Interviewer: The starting design is a 79-residue minibinder against a polyketide synthase dehydratase domain-containing protein from Gammaproteobacteria.

Target: MRFSIPPDHPSLPGHFPGRPVVPGVVVLEHVVAAIEALHGALPPLRLPQVKFVQPLLPGQEAEIVLDAQPAARRWRFRVLRGDVLVANGEVVAREVAA

Starting design: FEVLSVEVDPDGNYEYTVLGPKGRIRVFINRVRLKGLVLYEAYALDEDGKILDWAIYDAEEKSVREVLEEVIRELRRIQ

Co-folded model of the target and the binder:
């Protein structure tokens, strides 16, 4: 799964002035969309932690790599720019209260 | 590490100034939403504006204070 953020994307102003960097939540939005594309509609989710290791700049192409554990309702992911790790984390289904 | 100040805007976004061993660090904890999730996007900048730490946490699982504690823990590890 590949994506890039155009230089005129509305999330870029203010993040950061004079140094446009794709916001982490925008990257995560694409990750969730990739999971939905491969696994269908998702239950309510929780997000234990996502770490951003390197910035993604406008126009740079990124690739989303998923390591799905469907039986555990758990999706580990990495976001890569070539060989460079941009972000990684985990998306997990929220348990339904009994 | 020592918290020197905190500022909170009307949208519930936090900016902390923290004194560390290498100088002052600005820690931003911004409330963001995605597909029914409420999240805290947190990042720490040194005095030169270099990103020292950057992560997203689930606001249903961690408070702003707990997010700050995680950021400081990571800063202690890397500084």
């Amino acid at each position: 799964m590949r994506f890039s953020i155009p230089p005129d994307h509305p999330s870029l102003p203010g993040h950061f002035p004079g140094r446009p960097v794709v916001p982490g939540v925008v990257v995560l939005e694409h990750v969730v969309a990739a999971i939905e594309a491969l696994h269908g509609a998702l239950p309510p989710l929780r997000l234990p932690q996502v770490k951003f290791v390197q910035p993604l700049l406008p126009g740079q192409e990124a690739e989303i790599v998923l390591d799905a554990q469907p039986a555990a309702r758990r999706w580990r992911f990495r976001v890569l720019r070539g060989d460079v790790l941009v972000a990684n984390g985990e998306v997990v289904a929220r348990e339904v209260a009994a | 590490f020592e918290v020197l100040s905190v500022e909170v805007d009307p949208d519930g976004n936090y900016e902390y100034t923290v004194l560390g061993p290498k100088g002052r660090i600005r820690v931003f904890i911004n409330r963001v939403r995605l597909k029914g999730l409420v999240l805290y996007e947190a990042y720490a900048l040194d005095e030169d504006g270099k990103i020292l730490d950057w992560a997203i946490y689930d606001a249903e699982e961690k408070s702003v204070r707990e997010v700050l504690e995680e950021v400081i823990r990571e800063l202690r590890r890397i500084q």

How does it sit?

Designer: All structures and binding outcomes here are computed predictions, not measurements. The binder's fifth strand pairs with a target strand, through backbone hydrogen bonds from Trp54 and Ile56 to target Phe52 and Val50. Binder Val32, Leu34 and Glu41 meet the target's helical stretch from Gly24 to Glu29, and salt bridges lie around this center.

Interviewer: What does p.Trp54Ala do to the binder?

Designer: Predicted affinity is about the same. Tryptophan covers target Val21, Pro23, Gly24, Phe52 and Pro55, whereas alanine keeps only Phe52, including the backbone bond. New contacts, such as a hydrogen bond from binder Tyr43 to target Gly24, may compensate. A replacement that brings no improvement is dropped, so the start remains the best design so far.

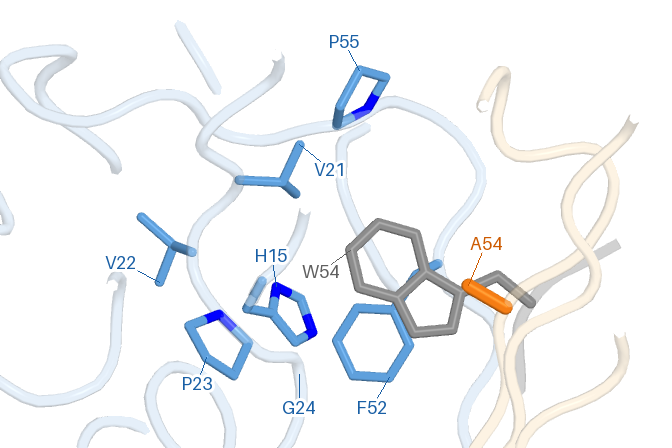
The p.Trp54Ala site, with the old side chain gray, the new one orange and target residues, including Val21, Pro23 and Phe52, blue. The close-ups each come from a single predicted structure, whose polar contacts are dashed; only those that persist from model to model count as bonds in the text.

Interviewer: And p.Leu45Ile, in the fourth strand?

Designer: The calculation has no real preference. Leucine has no lasting target contact, and isoleucine reaches target Phe16, but that added hydrophobic contact brings no evident benefit.

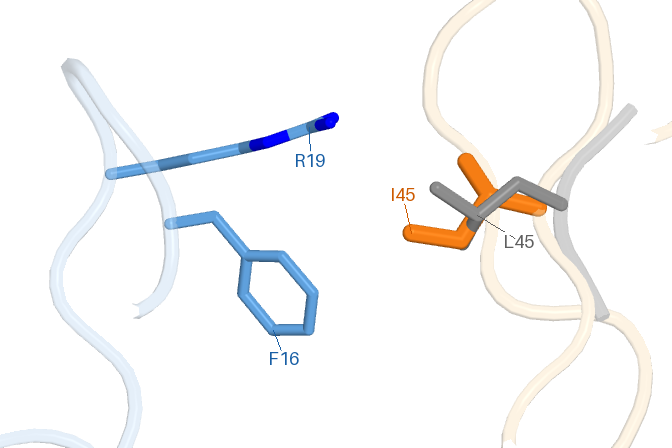
The p.Leu45Ile site with target Phe16 and Arg19.

Interviewer: How does p.Ile51His fare?

Designer: The modelled interface holds level. This loop position loses its contact with target Phe16, while binder Tyr57 gains a hydrogen bond to target Gln49. The loss may be minor or offset.

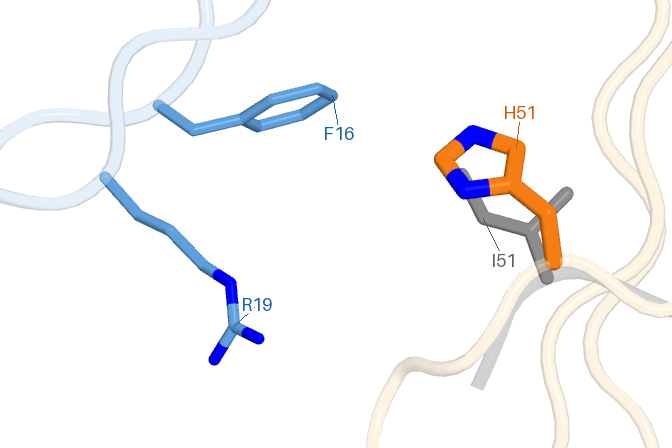
Target Phe16 and Arg19 beside p.Ile51His.

Interviewer: What about p.Arg33Val, in the third strand?

Designer: Little change in affinity is expected. Arginine only grazes target Val25, and valine makes no persistent contact, so there is probably little to lose.

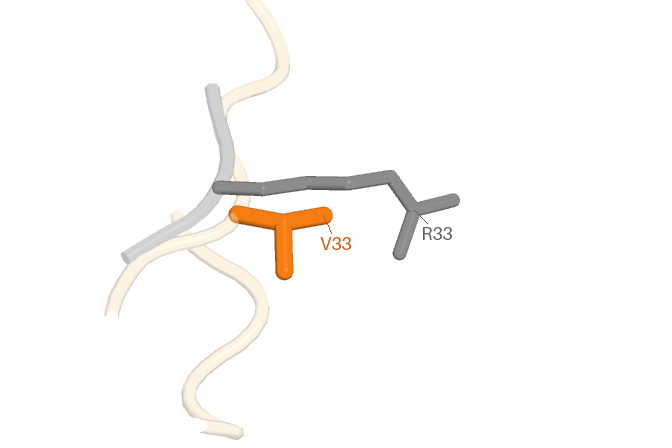
The p.Arg33Val site, with no target residue near enough to draw.

Interviewer: What comes of p.Leu39Met?

Designer: Predicted binding stays much as it is. From the fourth strand, methionine keeps leucine's contact with target Leu47 and adds target Leu28. Binder Ile56 meanwhile trades target Leu28 for Val50, which suggests the packing is merely redistributed.

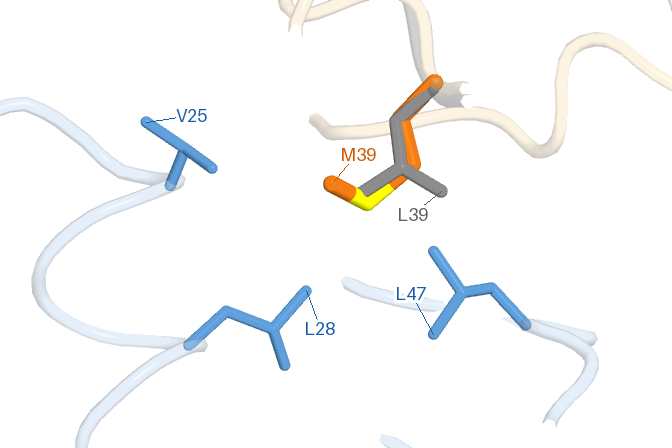
The p.Leu39Met site with target Val25, Leu28 and Leu47.

Interviewer: And p.Ala55Asn, on the pairing strand?

Designer: It is neither favored nor disfavored by the calculation. Alanine rests against target Lys51. The more polar asparagine only skims target Val50, Lys51 and Phe52, finding no steady hydrogen bond there.

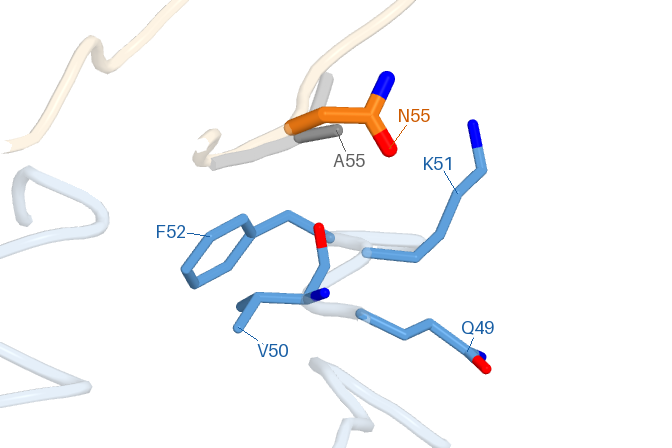
Target Gln49, Val50, Lys51 and Phe52 around p.Ala55Asn.

Interviewer: What happens with p.Arg33His?

Designer: Predicted affinity hardly moves. Histidine, like arginine, just brushes target Val25, and the other contacts stay the same.

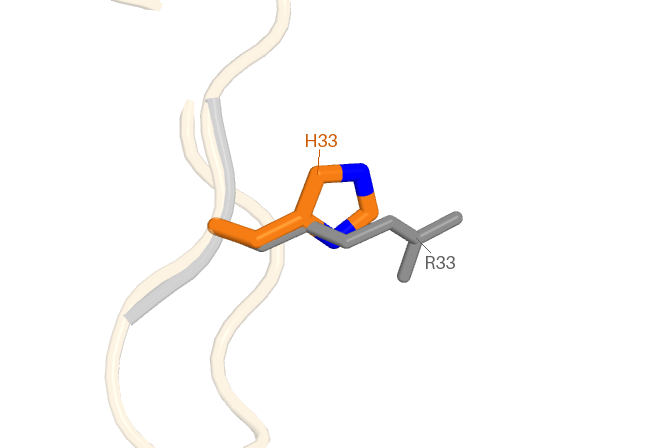
The p.Arg33His site, with no target residue in drawing range.

Interviewer: How about p.Glu41Ala, in the fourth strand?

Designer: This is predicted to diminish binding. Glutamate lies against target Gly24 and hydrogen-bonds to the backbone of Gly24 and Val25, and alanine loses all of that. A carboxylate suits the exposed backbone amides at the start of a helix, which probably explains the cost. Glu41 stays.

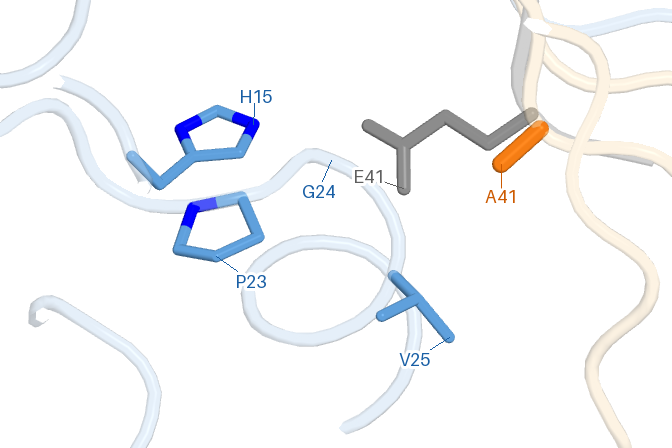
The p.Glu41Ala site with target His15, Pro23, Gly24 and Val25.

Interviewer: What does the p.Lys35Asn trial show?

Designer: The modelled interface is about as good as before. The loop lysine touches target Val32 and forms a salt bridge with target Glu36, while asparagine scarcely reaches either. The bridge seems dispensable, perhaps because water competes for those charges.

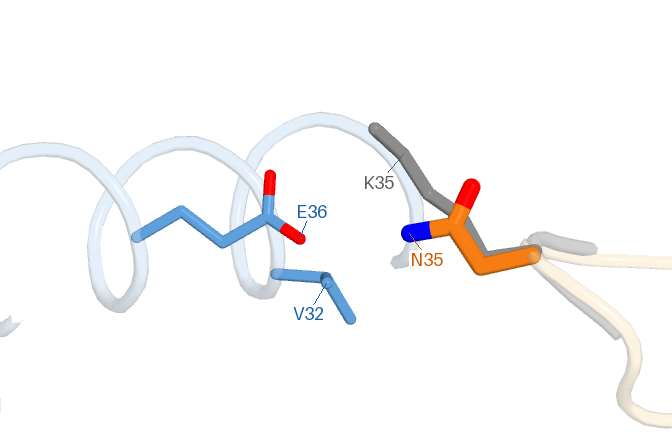
Target Val32 and Glu36 beside p.Lys35Asn.

Interviewer: And p.Glu61Asp?

Designer: Expected affinity is essentially unchanged. The shorter acid preserves this loop's salt bridge to target Arg46. Binder Asp58 loses its bridge to target Arg94, without apparent cost.

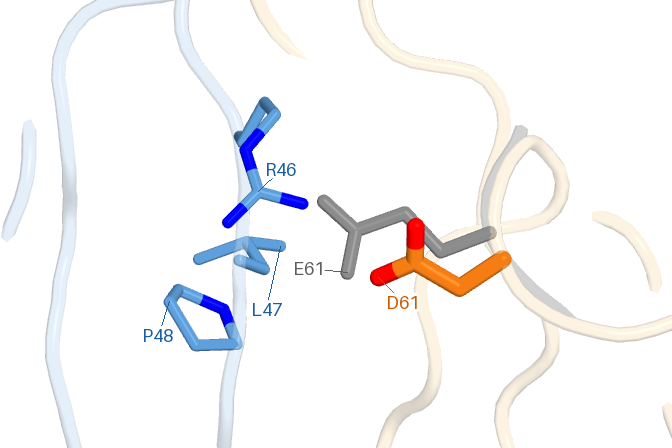
The p.Glu61Asp site with target Arg46, Leu47 and Pro48.

Interviewer: What about p.Lys50Ala?

Designer: It makes little difference to predicted binding. Either residue at this loop position has only a glancing contact with target Arg19, so the lysine's length and charge seem unimportant.

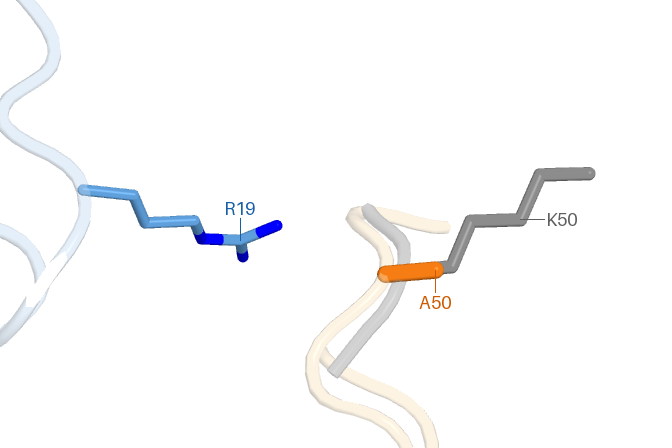
Target Arg19 near p.Lys50Ala.

Interviewer: How does p.Leu37Glu turn out?

Designer: The calculation treats the two about equally. This fourth-strand position exchanges hydrophobic contact with target Leu45 for a salt bridge to target Arg94, possibly an even trade. The start is still the best design so far.

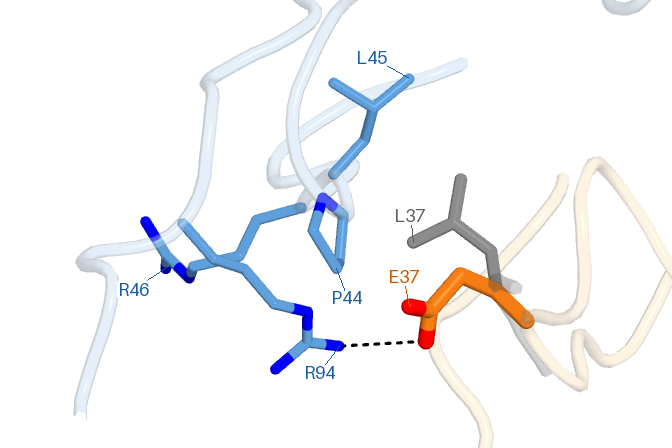
The p.Leu37Glu site with target Pro44, Leu45, Arg46 and Arg94.

Interviewer: And p.Asp58Tyr, in the fifth strand?

Designer: Predicted affinity remains similar. Tyrosine retains aspartate's hydrogen bond to the backbone of target Leu47 and leans on target Arg46, but gives up the packing against Leu47 and the bridge to Arg94. Elsewhere, gains and losses may cancel: binder Phe28 reaches target Phe16, for example, while binder Asp53 loses its bridge to target Lys51.

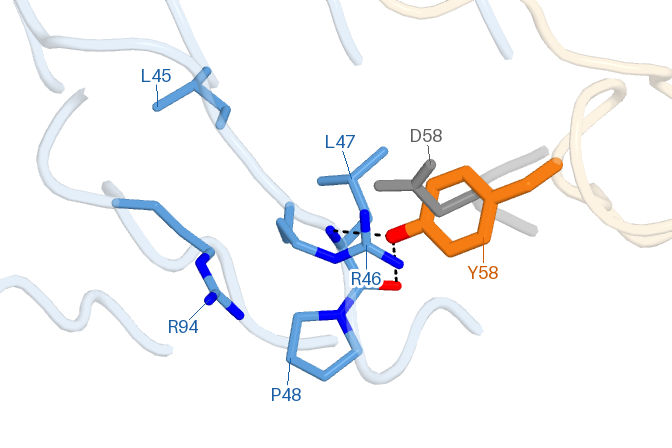
Target residues including Arg46, Leu47 and Arg94 around p.Asp58Tyr.

Interviewer: What does p.Asp58Leu do?

Designer: The modelled interface improves, and this becomes the best design so far. Aspartate's bonds to target Leu47 and Arg94 disappear, and leucine only lightly meets target Leu45, Arg46 and Arg94. Binder Ile56 gains packing against target Val50, but that also happens in trials with no benefit. The contacts do not explain this result.

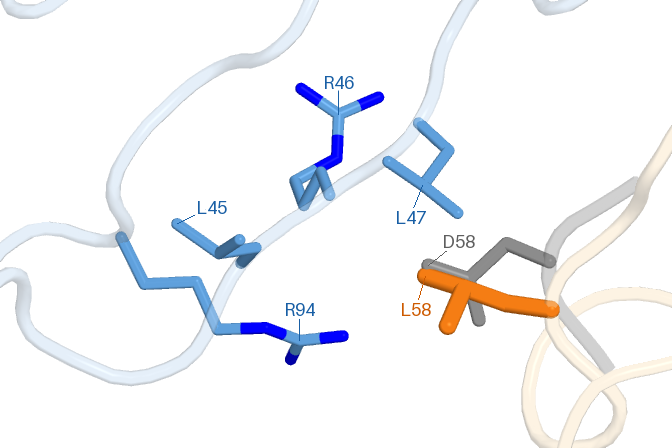
The p.Asp58Leu site with target Leu45, Arg46, Leu47 and Arg94.

Interviewer: With Leu58 carried forward, what about p.Ile56Arg?

Designer: Predicted affinity is far lower. Isoleucine nestles among target Gly24, Val25, Leu28, Val50 and Phe52, while arginine hardly touches Val50 and Phe52. The binder shifts, losing the backbone bonds to those two residues and the bridge to target Lys51. This hydrophobic patch probably cannot accommodate a long, charged side chain.

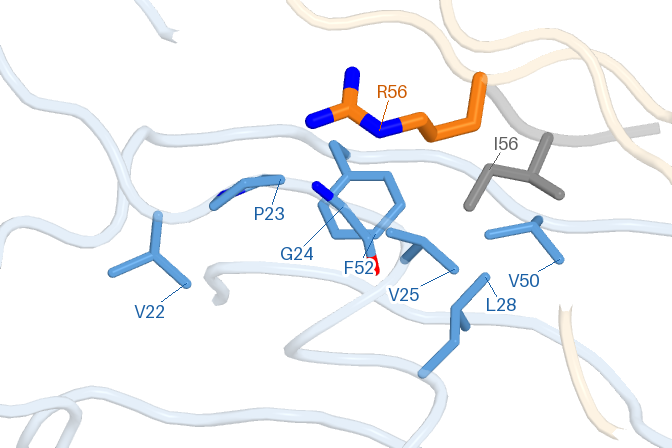
Target residues including Val25, Leu28, Val50 and Phe52 around p.Ile56Arg.

Interviewer: And p.Arg33Leu?

Designer: Computed binding is on a par with the best design so far. Leucine is as marginal a neighbor of target Val25 as arginine is, and arginine stays.

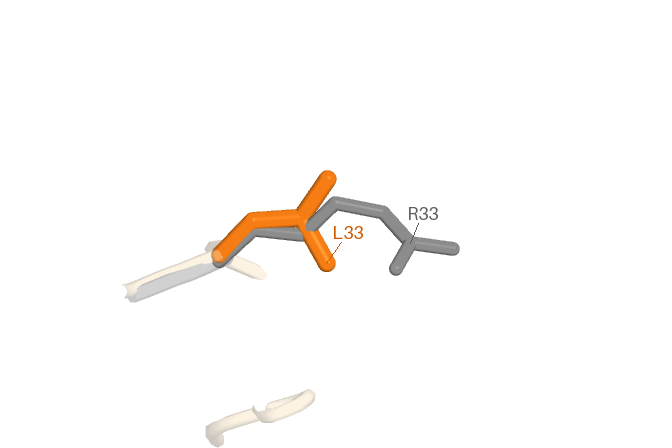
The p.Arg33Leu site, with no target residue close enough to show.

Interviewer: How does p.Ile56Val compare?

Designer: It is expected to reduce affinity. Valine keeps the backbone bond to target Val50 and the packing against Val50 and Phe52, but no longer reaches Gly24, Val25 or Leu28. Isoleucine's extra carbon apparently lets it span the target's strand and helix, and it is retained.

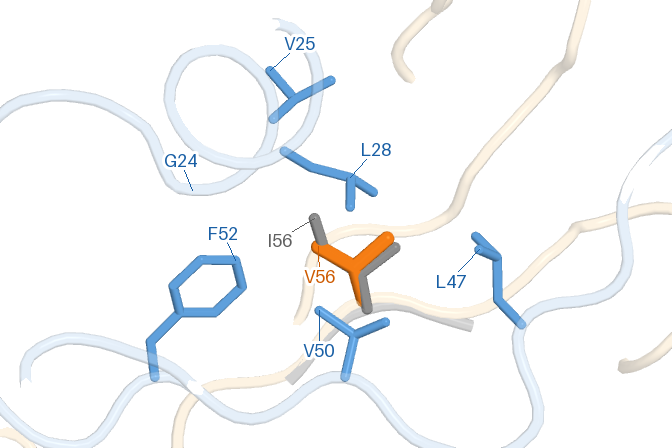
The p.Ile56Val site with target residues including Gly24, Val25, Leu28, Val50 and Phe52.

Interviewer: What comes of p.Leu37Gln?

Designer: This replacement is favored by the calculation and is kept. Where leucine rests against target Leu45, glutamine hydrogen-bonds to that residue's backbone and lies against target Pro44. Its amide can donate a hydrogen bond, which neither leucine nor charged glutamate can do with its side chain. That may be the advantage, although glutamate was tried only alongside binder Asp58.

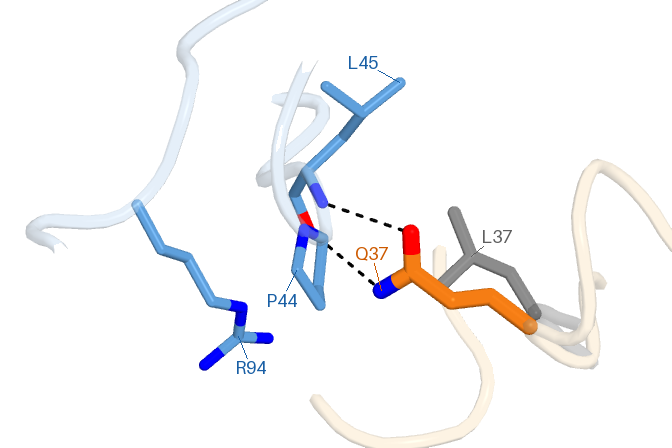
Target Pro44, Leu45 and Arg94 around p.Leu37Gln.

Interviewer: Which design is best overall?

Designer: The one carrying p.Leu37Gln/p.Asp58Leu. Its predicted affinity is far higher than the starting design's, and its interface is modelled with confidence. In this complex, binder Leu58 settles against target Arg46 and Leu47, and binder Glu60 forms a salt bridge with target Arg94.

Final design: FEVLSVEVDPDGNYEYTVLGPKGRIRVFINRVRLKGQVLYEAYALDEDGKILDWAIYLAEEKSVREVLEEVIRELRRIQ

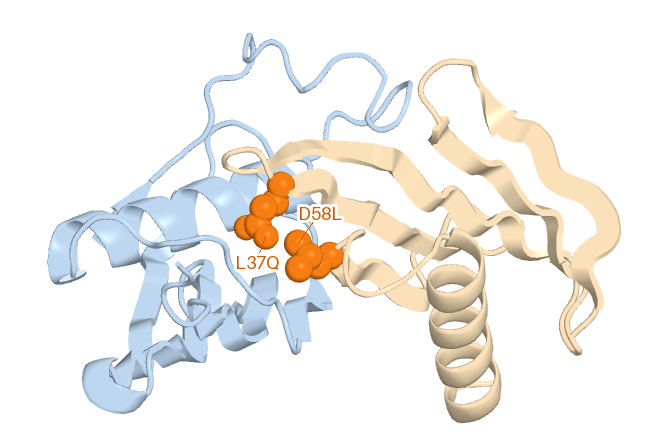
The whole final complex, with the target pale blue, the binder pale orange and the changed side chains, Gln37 and Leu58, as orange spheres.

Interviewer: So what does this target want from a binder?

Designer: The predictions favor a strand paired with target Val50 and Phe52, carrying at binder position 56 a hydrophobic side chain that also reaches the target helix, as isoleucine does. They favor a hydrogen-bond acceptor like glutamate at binder position 41, facing the backbone of target Gly24 and Val25, and glutamine at binder position 37, bonding to the backbone of target Leu45. Leucine is preferred at binder position 58, for unclear reasons.

Binder positions 33, 35, 39, 45, 50, 51, 54, 55 and 61 tolerate the single replacements tried, so a salt bridge or a broad aromatic contact is not necessarily essential. What the predictions advise against is stripping Glu41 of its hydrogen bonds, shortening Ile56, or putting a long, charged side chain in its place.